Side-chain swaps in a minibinder against a DUF5615 domain-containing protein

Our target is a DUF5615 domain-containing protein from the Microgenomates group.

Target sequence: MSPHQDRFKLLLDEMLPKRDKFPILNKLHNLKHIVHDVKGSGLKDEDVVLLAKKQKRILISKNDKHMIDLCNINKVQLICITETMREEEIDKKIVAMLSRRLPNKSIFKISHSPRK

Starting minibinder: MSRADIEYKLRRFFRYLRAQLRASGLVSPADRAEIARISEELIEAVRAGDARRYLRAQERLIAALARVRPDLVEQAGEFLEYLYRHLRRAVAQ

A model of the two together, with the target as the first chain:
């Protein structure tokens, strides 16, 4: 009941709400937000990716081809969120994904639960 | 961050916003059109380097969101304020 779980370092980009909207994720992992927790940075997407790389953080962003390409090129792990997903679902699904053994790949896509 | 970078980030956010509004069954096409028009005003303000025009459009966008998706108001406000600060710096240069 007291797992020695990995505590991942995560970075929310500016397209996502601040970390207090993800209370379970924020409790279990080292979560930061590019705007609210790295203040003063006027970062282009390229700079956001390089910051995630420098700090060894998994980047969390909306599903966007430009961001995916940048993360692939720079070898930064990215969790892609569908654009319609609400904070509660994001919180639960990322926590669930991180509780599992992560495969050796750069891009992880989070989608809505199948209803049918 | 250049004005072109700010415009790019706004367009990414507006794509997200449009998806959120379309997924909401309670948001009318007229409300979506109003928000789209205000979103274009924000883009035009950035292109013009006009920080006061940006603030006026930001206030209108937040008011419109508060009517249809109040849950998005905080996120949108913080994001737009973040970009406003960079617009101010870009214009002051």
């Amino acid at each position: 009941m007291s797992p020695h779980q990995d505590r991942f370092k995560l970075l929310l980009d500016e397209m996502l709400p601040k970390r207090d909207k993800f209370p379970i994720l924020n409790k279990l992992h080292n979560l930061k937000h590019i705007v609210h927790d790295v203040k003063g940075s006027g970062l282009k997407d390229e700079d956001v990716v390089l910051l995630a790389k420098k700090q060894k953080r998994i980047l969390i962003s909306k599903n966007d081809k430009h961001m995916i390409d940048l993360c692939n090129i720079n070898k930064v792990q990215l969790i892609c969120i569908t654009e319609t997903m609400r904070e509660e679902e994001i919180d639960k699904k990322i926590v669930a994904m991180l509780s599992r053994r992560l495969p050796n790949k750069s891009i992880f896509k989070i989608s809505h639960s199948p209803r049918k | 961050m250049s004005r072109a970078d700010i415009e790019y980030k706004l367009r990414r956010f507006f794509r997200y916003l449009r998806a959120q509004l379309r997924a909401s069954g309670l948001v009318s096409p007229a409300d979506r059109a109003e928000i789209a028009r205000i979103s274009e005003e924000l883009i035009e303000a950035v292109r013009a380097g006009d920080a006061r025009r940006y603030l006026r459009a930001q206030e209108r966008l937040i008011a419109a969101l508060a009517r249809v998706r109040p849950d998005l108001v905080e996120q949108a406000g913080e994001f737009l304020e973040y970009l406003y600060r960079h617009l101010r710096r870009a214009v002051a240069q």

Every structure and binding outcome here is a computed prediction, and none comes from an experiment.

Mutant 1. We begin with Ala19Arg, in the binder's first helix, which is predicted to bind worse than the starting design. Alanine only grazes the target's Glu83 and Thr84, and with arginine the complex cannot be placed reliably. Perhaps a long side chain lacks room here, but we have no contacts to check. The starting design remains the incumbent, our best so far.

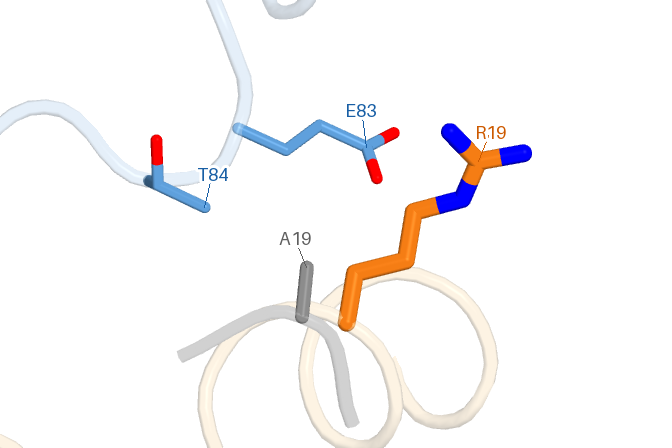
Ala19Arg beside the target's Glu83 and Thr84, with the old side chain in gray, the new one in orange and target residues in blue. Each close-up shows one of several predicted models, with close polar atoms joined by dashes; the description keeps to bonds found in a majority of the models.

Mutant 2. Gln75Asn, in the binder's fourth helix, is predicted to bind far more tightly. Both amides hydrogen-bond to the backbone of the target's Met15 and rest against its Pro17. Elsewhere, binder Tyr82 picks up target Ser41. The shorter side chain may hold the same bond with less lost flexibility, though such similar contacts hardly explain the size of the gain. This becomes the incumbent.

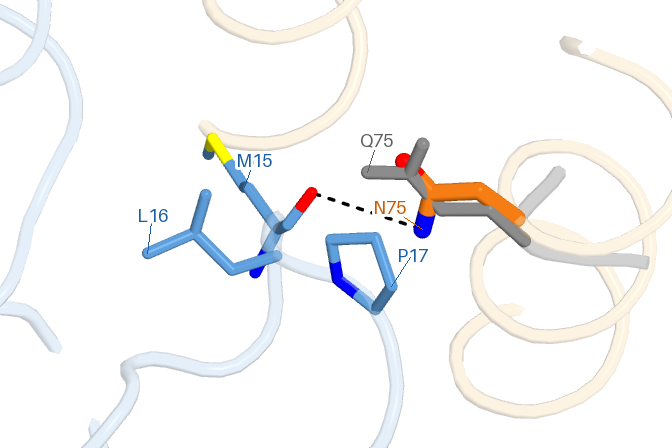
Gln75Asn with the target's Met15, Leu16 and Pro17.

Mutant 3. Glu78Gly, one turn along that helix, is expected to hurt badly. Glutamate lies against the target's Lys18 and forms a salt bridge with it, whereas glycine makes no lasting contact. Glycine also tends to destabilize helices, so the swap may cost us twice, despite new contacts from binder Ala19 and Gln20. We keep glutamate.

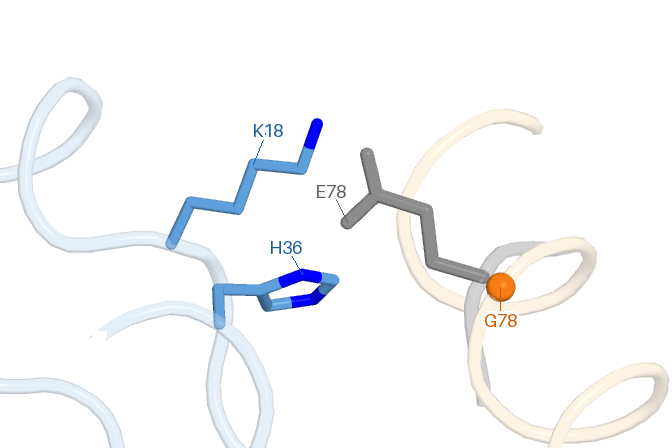
Glu78Gly with the target's Lys18 and His36.

Mutant 4. Back in the first helix, Lys9Gln gives a much poorer predicted binder. Lysine forms salt bridges with the target's Glu14 and Asp45, lies along Glu14 and Met15, and hydrogen-bonds to the backbone of Leu43. With neutral glutamine, no dependable binding arrangement emerges. I infer that this acidic patch needs a positive partner, and lysine stays.

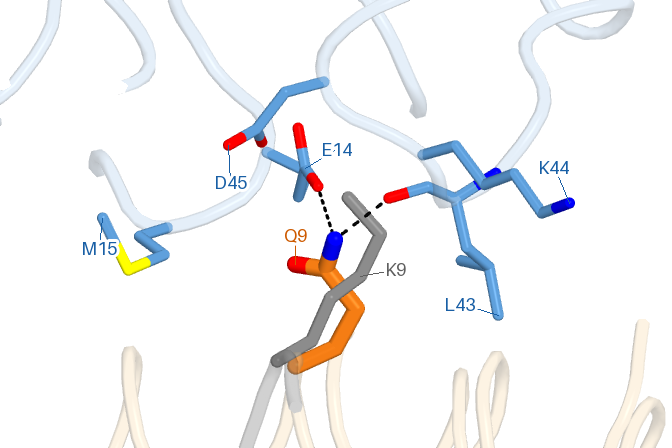
Lys9Gln with the target's Glu14, Met15, Leu43 and Asp45.

Mutant 5. Arg15Val, also in the first helix, is predicted to be very harmful. Arginine pairs with the target's acidic Asp64 and Glu83, while valine keeps no consistent hold on the target. Short and uncharged, it presumably can neither reach those acids nor attract them. The incumbent stands.

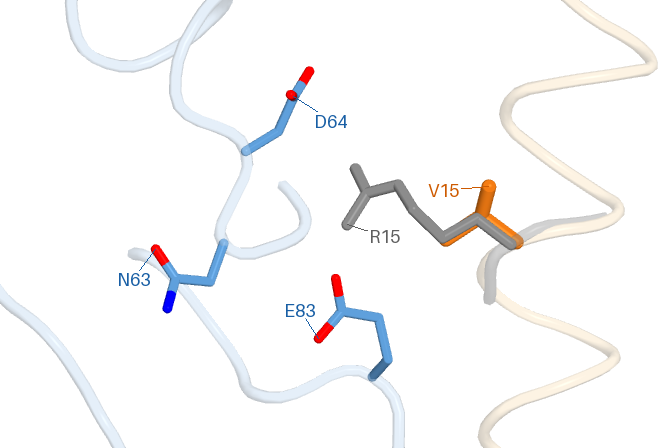
Arg15Val with the target's Asn63, Asp64 and Glu83.

Mutant 6. With Glu74Leu, in the fourth helix, the design is predicted to bind much more weakly. A salt bridge to the target's Lys21 gives way to a glancing touch, and across the interface binder Arg12 loses its bridge to target Asp45. A greasy side chain seems a poor substitute for an acid facing lysine, so we set this swap aside.

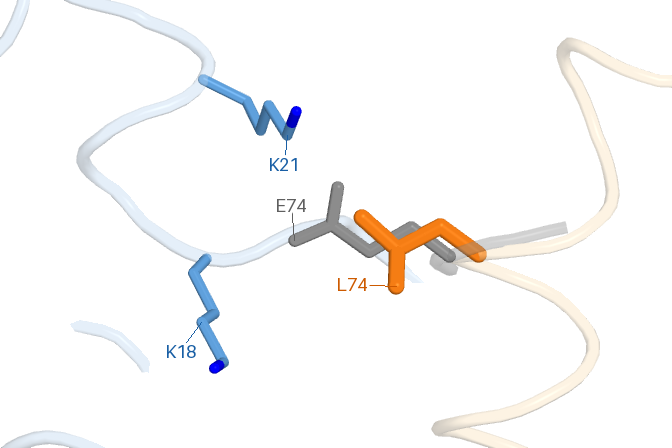
Glu74Leu with the target's Lys18 and Lys21.

Mutant 7. We return to binder position 19 with Ala19Asn, which is expected to hurt considerably. Asparagine gains a hydrogen bond to the target's Glu83 and settles against Thr84. However, binder Ala23 loses Thr84, and binder Lys9 stops packing against target Glu14 and Met15. The local gain may come at the price of shifting the whole helix. Alanine stays, having outdone both larger replacements.

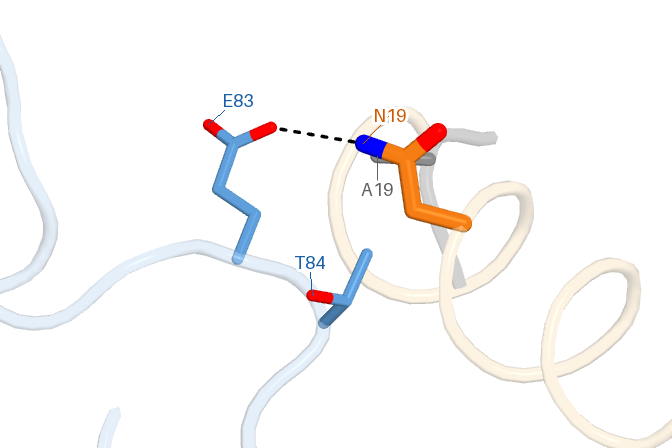
Ala19Asn with the target's Glu83 and Thr84.

Mutant 8. Asp71Arg, early in the fourth helix, is predicted to bind far worse. Aspartate forms a salt bridge with the target's Arg86. Arginine still touches that residue, but now two positive charges sit together. Trading attraction for repulsion is the likely cost, and we retain aspartate.

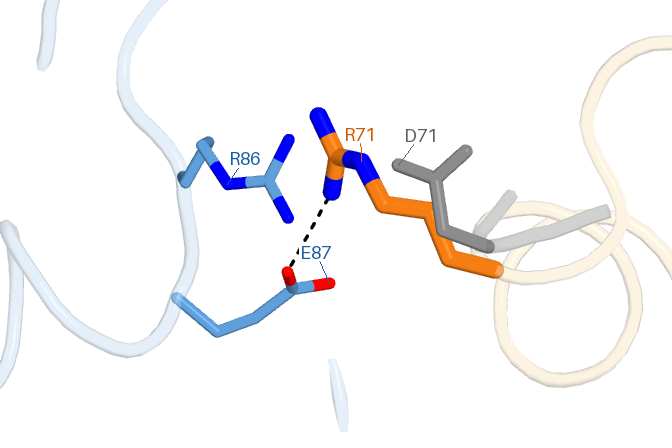
Asp71Arg with the target's Arg86 and Glu87.

Mutant 9. Glu74Ala is predicted to be harmful, though less so than leucine at this position. The binder again gives up its salt bridge to the target's Lys21, this time with no other contacts lost. Together, the two swaps suggest that the charge matters and that leucine adds some disturbance of its own. Glutamate remains.

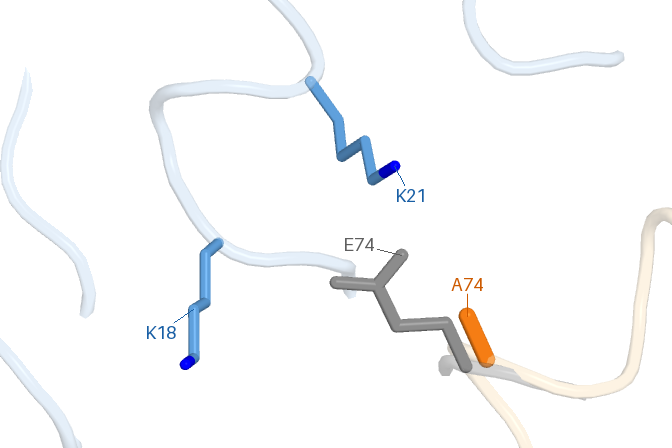
Glu74Ala with the target's Lys18 and Lys21.

Mutant 10. Tyr16Phe, in the first helix, yields a better predicted binder. Without its hydroxyl, the ring still lies against the target's Lys62 and Glu83 and now also meets Met15. Some polar links disappear: binder Arg12 to target Ser61, binder Arg15 to target Glu83, and binder Gln20 to the backbone of target Thr84. Closer nonpolar packing apparently outweighs them. The new incumbent carries Phe16 along with Asn75.

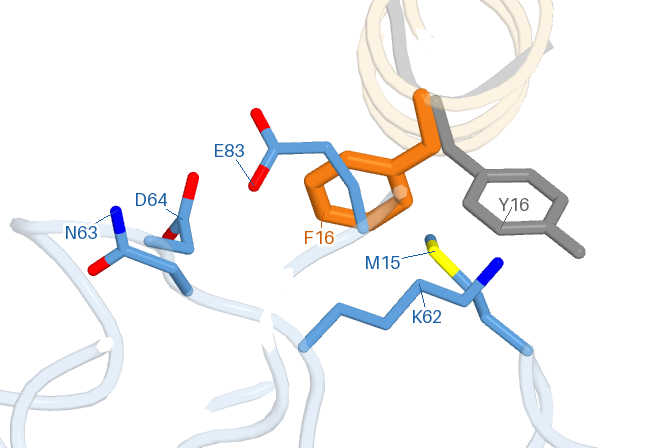
Tyr16Phe with the target's Met15, Lys62 and Glu83.

Mutant 11. Phe79Tyr, in the fourth helix, is predicted to bind much worse. Either ring sits against the target's Glu14 and Met15, but with tyrosine, binder Lys9 loses its packing on target Met15, as does binder Glu78 on target Lys18. The hydroxyl may be hard to accommodate, although the ring's own contacts do not show why. We stay with phenylalanine.

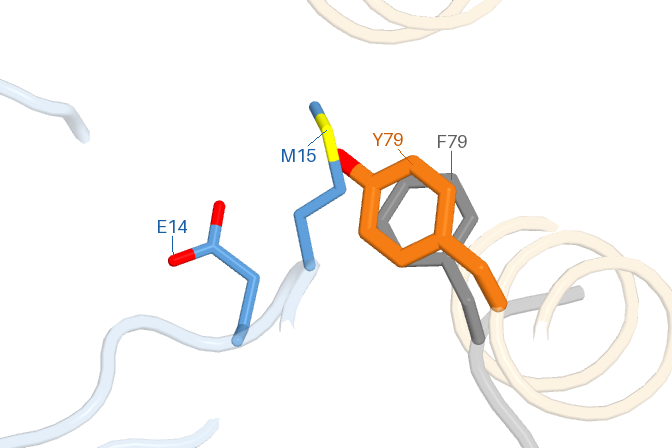
Phe79Tyr with the target's Glu14 and Met15.

Mutant 12. Asn75Tyr is expected to hurt a great deal. Tyrosine keeps a hydrogen bond to the backbone of the target's Met15, spreads across Met15, Leu16 and Pro17, and adds a hydrogen bond to Lys62. Meanwhile, binder Phe13 loses touch with Met15. The ring may crowd a site that prefers something compact, which would also fit asparagine's advantage over glutamine. Asn75 stays.

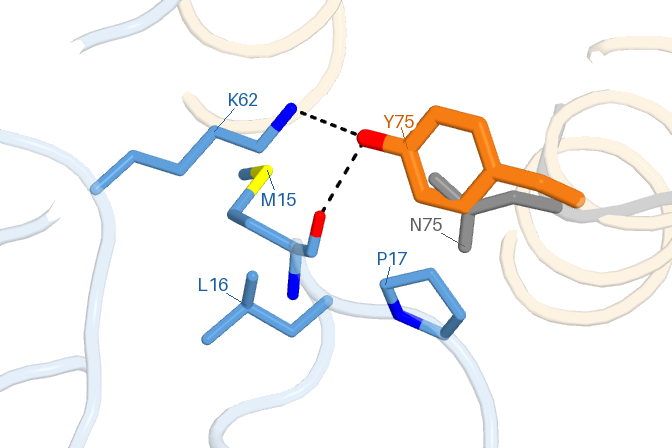
Asn75Tyr with the target's Met15, Leu16, Pro17 and Lys62.

Mutant 13. For Gln20Glu, in the first helix, the prediction is far weaker binding. Both side chains rest on the target's Thr84, but only glutamine hydrogen-bonds to the backbone of Glu83. Glutamate has no amide hydrogen to donate and brings a negative charge near an acid, which probably explains the loss. Binder Phe16 also leaves Glu83, and new links from binder Arg12 do not compensate. We keep glutamine.

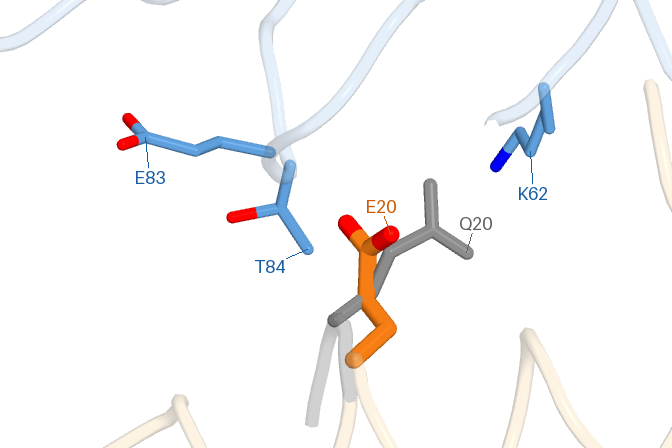
Gln20Glu with the target's Lys62, Glu83 and Thr84.

Mutant 14. Phe16Arg makes a much poorer predicted binder. Arginine touches the target's Met15, Lys62 and Glu83, as the ring does, and adds a salt bridge to Asp64. Yet binder Arg12 stops packing against Asp64, so the arginines may be competing. Since phenylalanine also beats tyrosine, this site appears to prefer a nonpolar ring, and Phe16 remains.

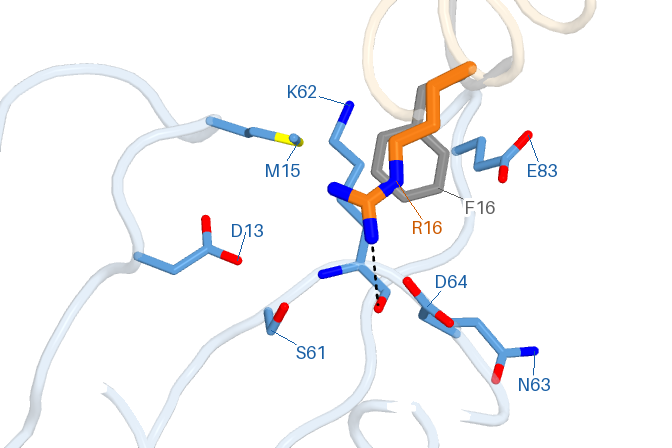
Phe16Arg with the target's Met15, Lys62, Asp64 and Glu83.

Mutant 15. Lys9Met is predicted to be severely harmful. Methionine approaches lysine's length but cannot replace its salt bridges to the target's Glu14 and Asp45 or its hydrogen bond to Leu43. As with glutamine, the complex has no trustworthy arrangement. Both neutral replacements point to the charged tip as the key feature, and the incumbent is unchanged.

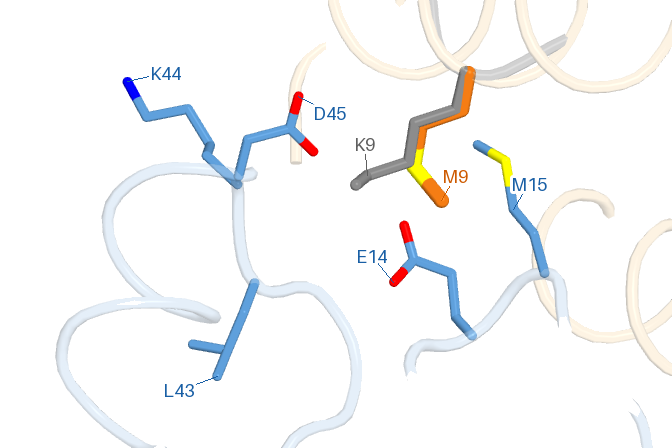
Lys9Met, laid onto the earlier design's pose, with the target's Glu14, Met15, Leu43 and Asp45.

Mutant 16. Glu78Lys is predicted to bind far more weakly. The new side chain still lies against the target's Lys18, but like charges replace the salt bridge, and binder Phe13 loses target Met15. Lysine suits a helix much better than glycine does, so the missing negative charge is the simplest explanation for both results. Glu78 stays.

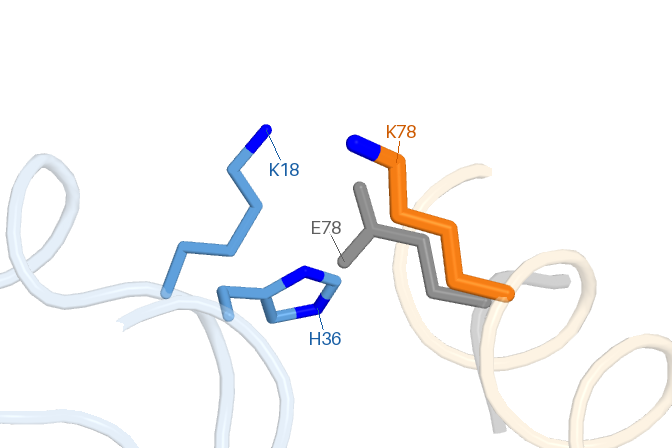
Glu78Lys with the target's Lys18 and His36.

Mutant 17. Arg12Thr, in the first helix, is expected to hurt. Threonine preserves contact with the target's Met15 but gives up arginine's salt bridges to Asp45 and Asp64. The penalty is milder than for the swaps at binder positions 9 and 15, perhaps because those neighbors can still serve the same acids. We retain arginine.

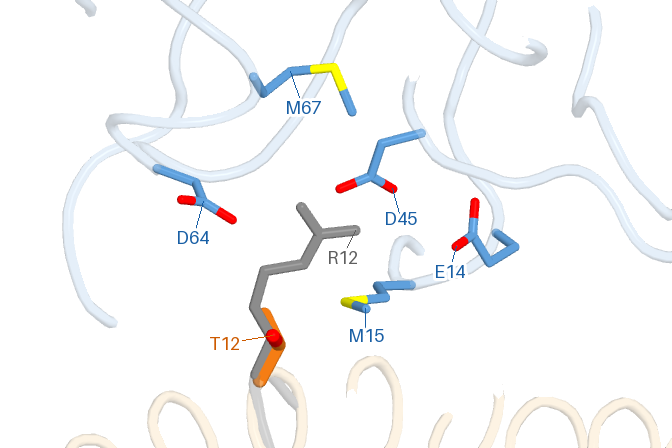
Arg12Thr with the target's Met15, Asp45 and Asp64.

Mutant 18. With Phe79Thr, the design is predicted to bind far worse. Where the ring lies firmly against the target's Glu14 and Met15, threonine only brushes them. Taken with the tyrosine result, this suggests a need for bulk without a polar tip. Phenylalanine keeps its place.

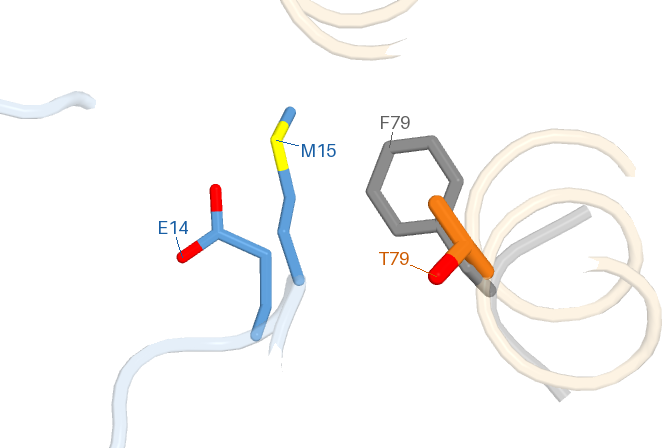
Phe79Thr with the target's Glu14 and Met15.

Mutant 19. Ala23Tyr, farther along the first helix, is predicted to be helpful. Alanine touches only the target's Thr84, while tyrosine keeps that contact and extends to His112. Binder His86 also gains contact with target Ser41. The ring seems to cover unused surface without displacing its neighbors, and we carry it forward.

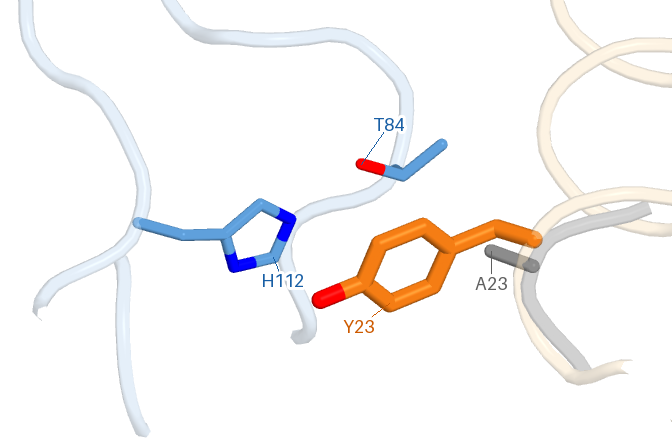
Ala23Tyr with the target's Thr84 and His112.

Our best design therefore combines Gln75Asn, Tyr16Phe and Ala23Tyr. It is predicted to bind far better than the starting design, with a confidently modelled interface.

Final minibinder: MSRADIEYKLRRFFRFLRAQLRYSGLVSPADRAEIARISEELIEAVRAGDARRYLRAQERLIAALARVRPDLVENAGEFLEYLYRHLRRAVAQ

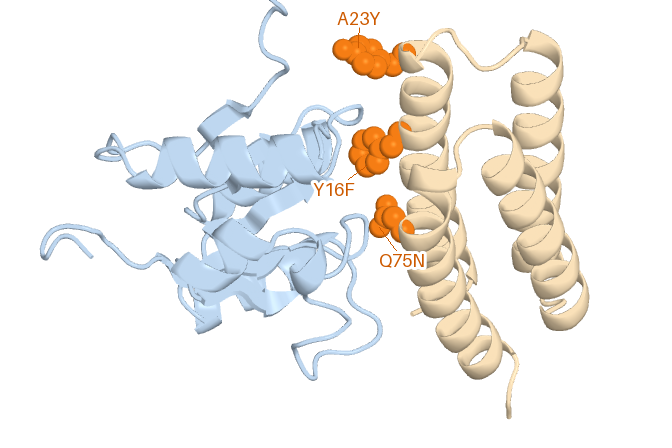
The final complex, with the target in pale blue, the binder in pale orange and the side chains that differ from the start as orange spheres.

So what does this target want? The predictions favor two helices with complementary charges. On the first, binder Lys9, Arg12 and Arg15 face the target's acidic Glu14, Asp45 and Asp64, and Lys9 appears especially hard to replace. On the fourth, binder Asp71, Glu74 and Glu78 meet target Arg86, Lys21 and Lys18, respectively.

Around the target's Met15, the predictions favor nonpolar rings at binder positions 16 and 79, and a compact asparagine at 75 that bonds to the backbone. Along the target's loop at Glu83 and Thr84, they favor a small residue at binder position 19, a hydrogen-bond donor at 20, and a tyrosine at 23 that reaches target His112.

They argue against neutralizing or reversing those charges, putting polar groups at binder positions 16 and 79, or adding bulk at 19 and 75. An extra contact seems worthwhile only when the surrounding interface can accommodate it.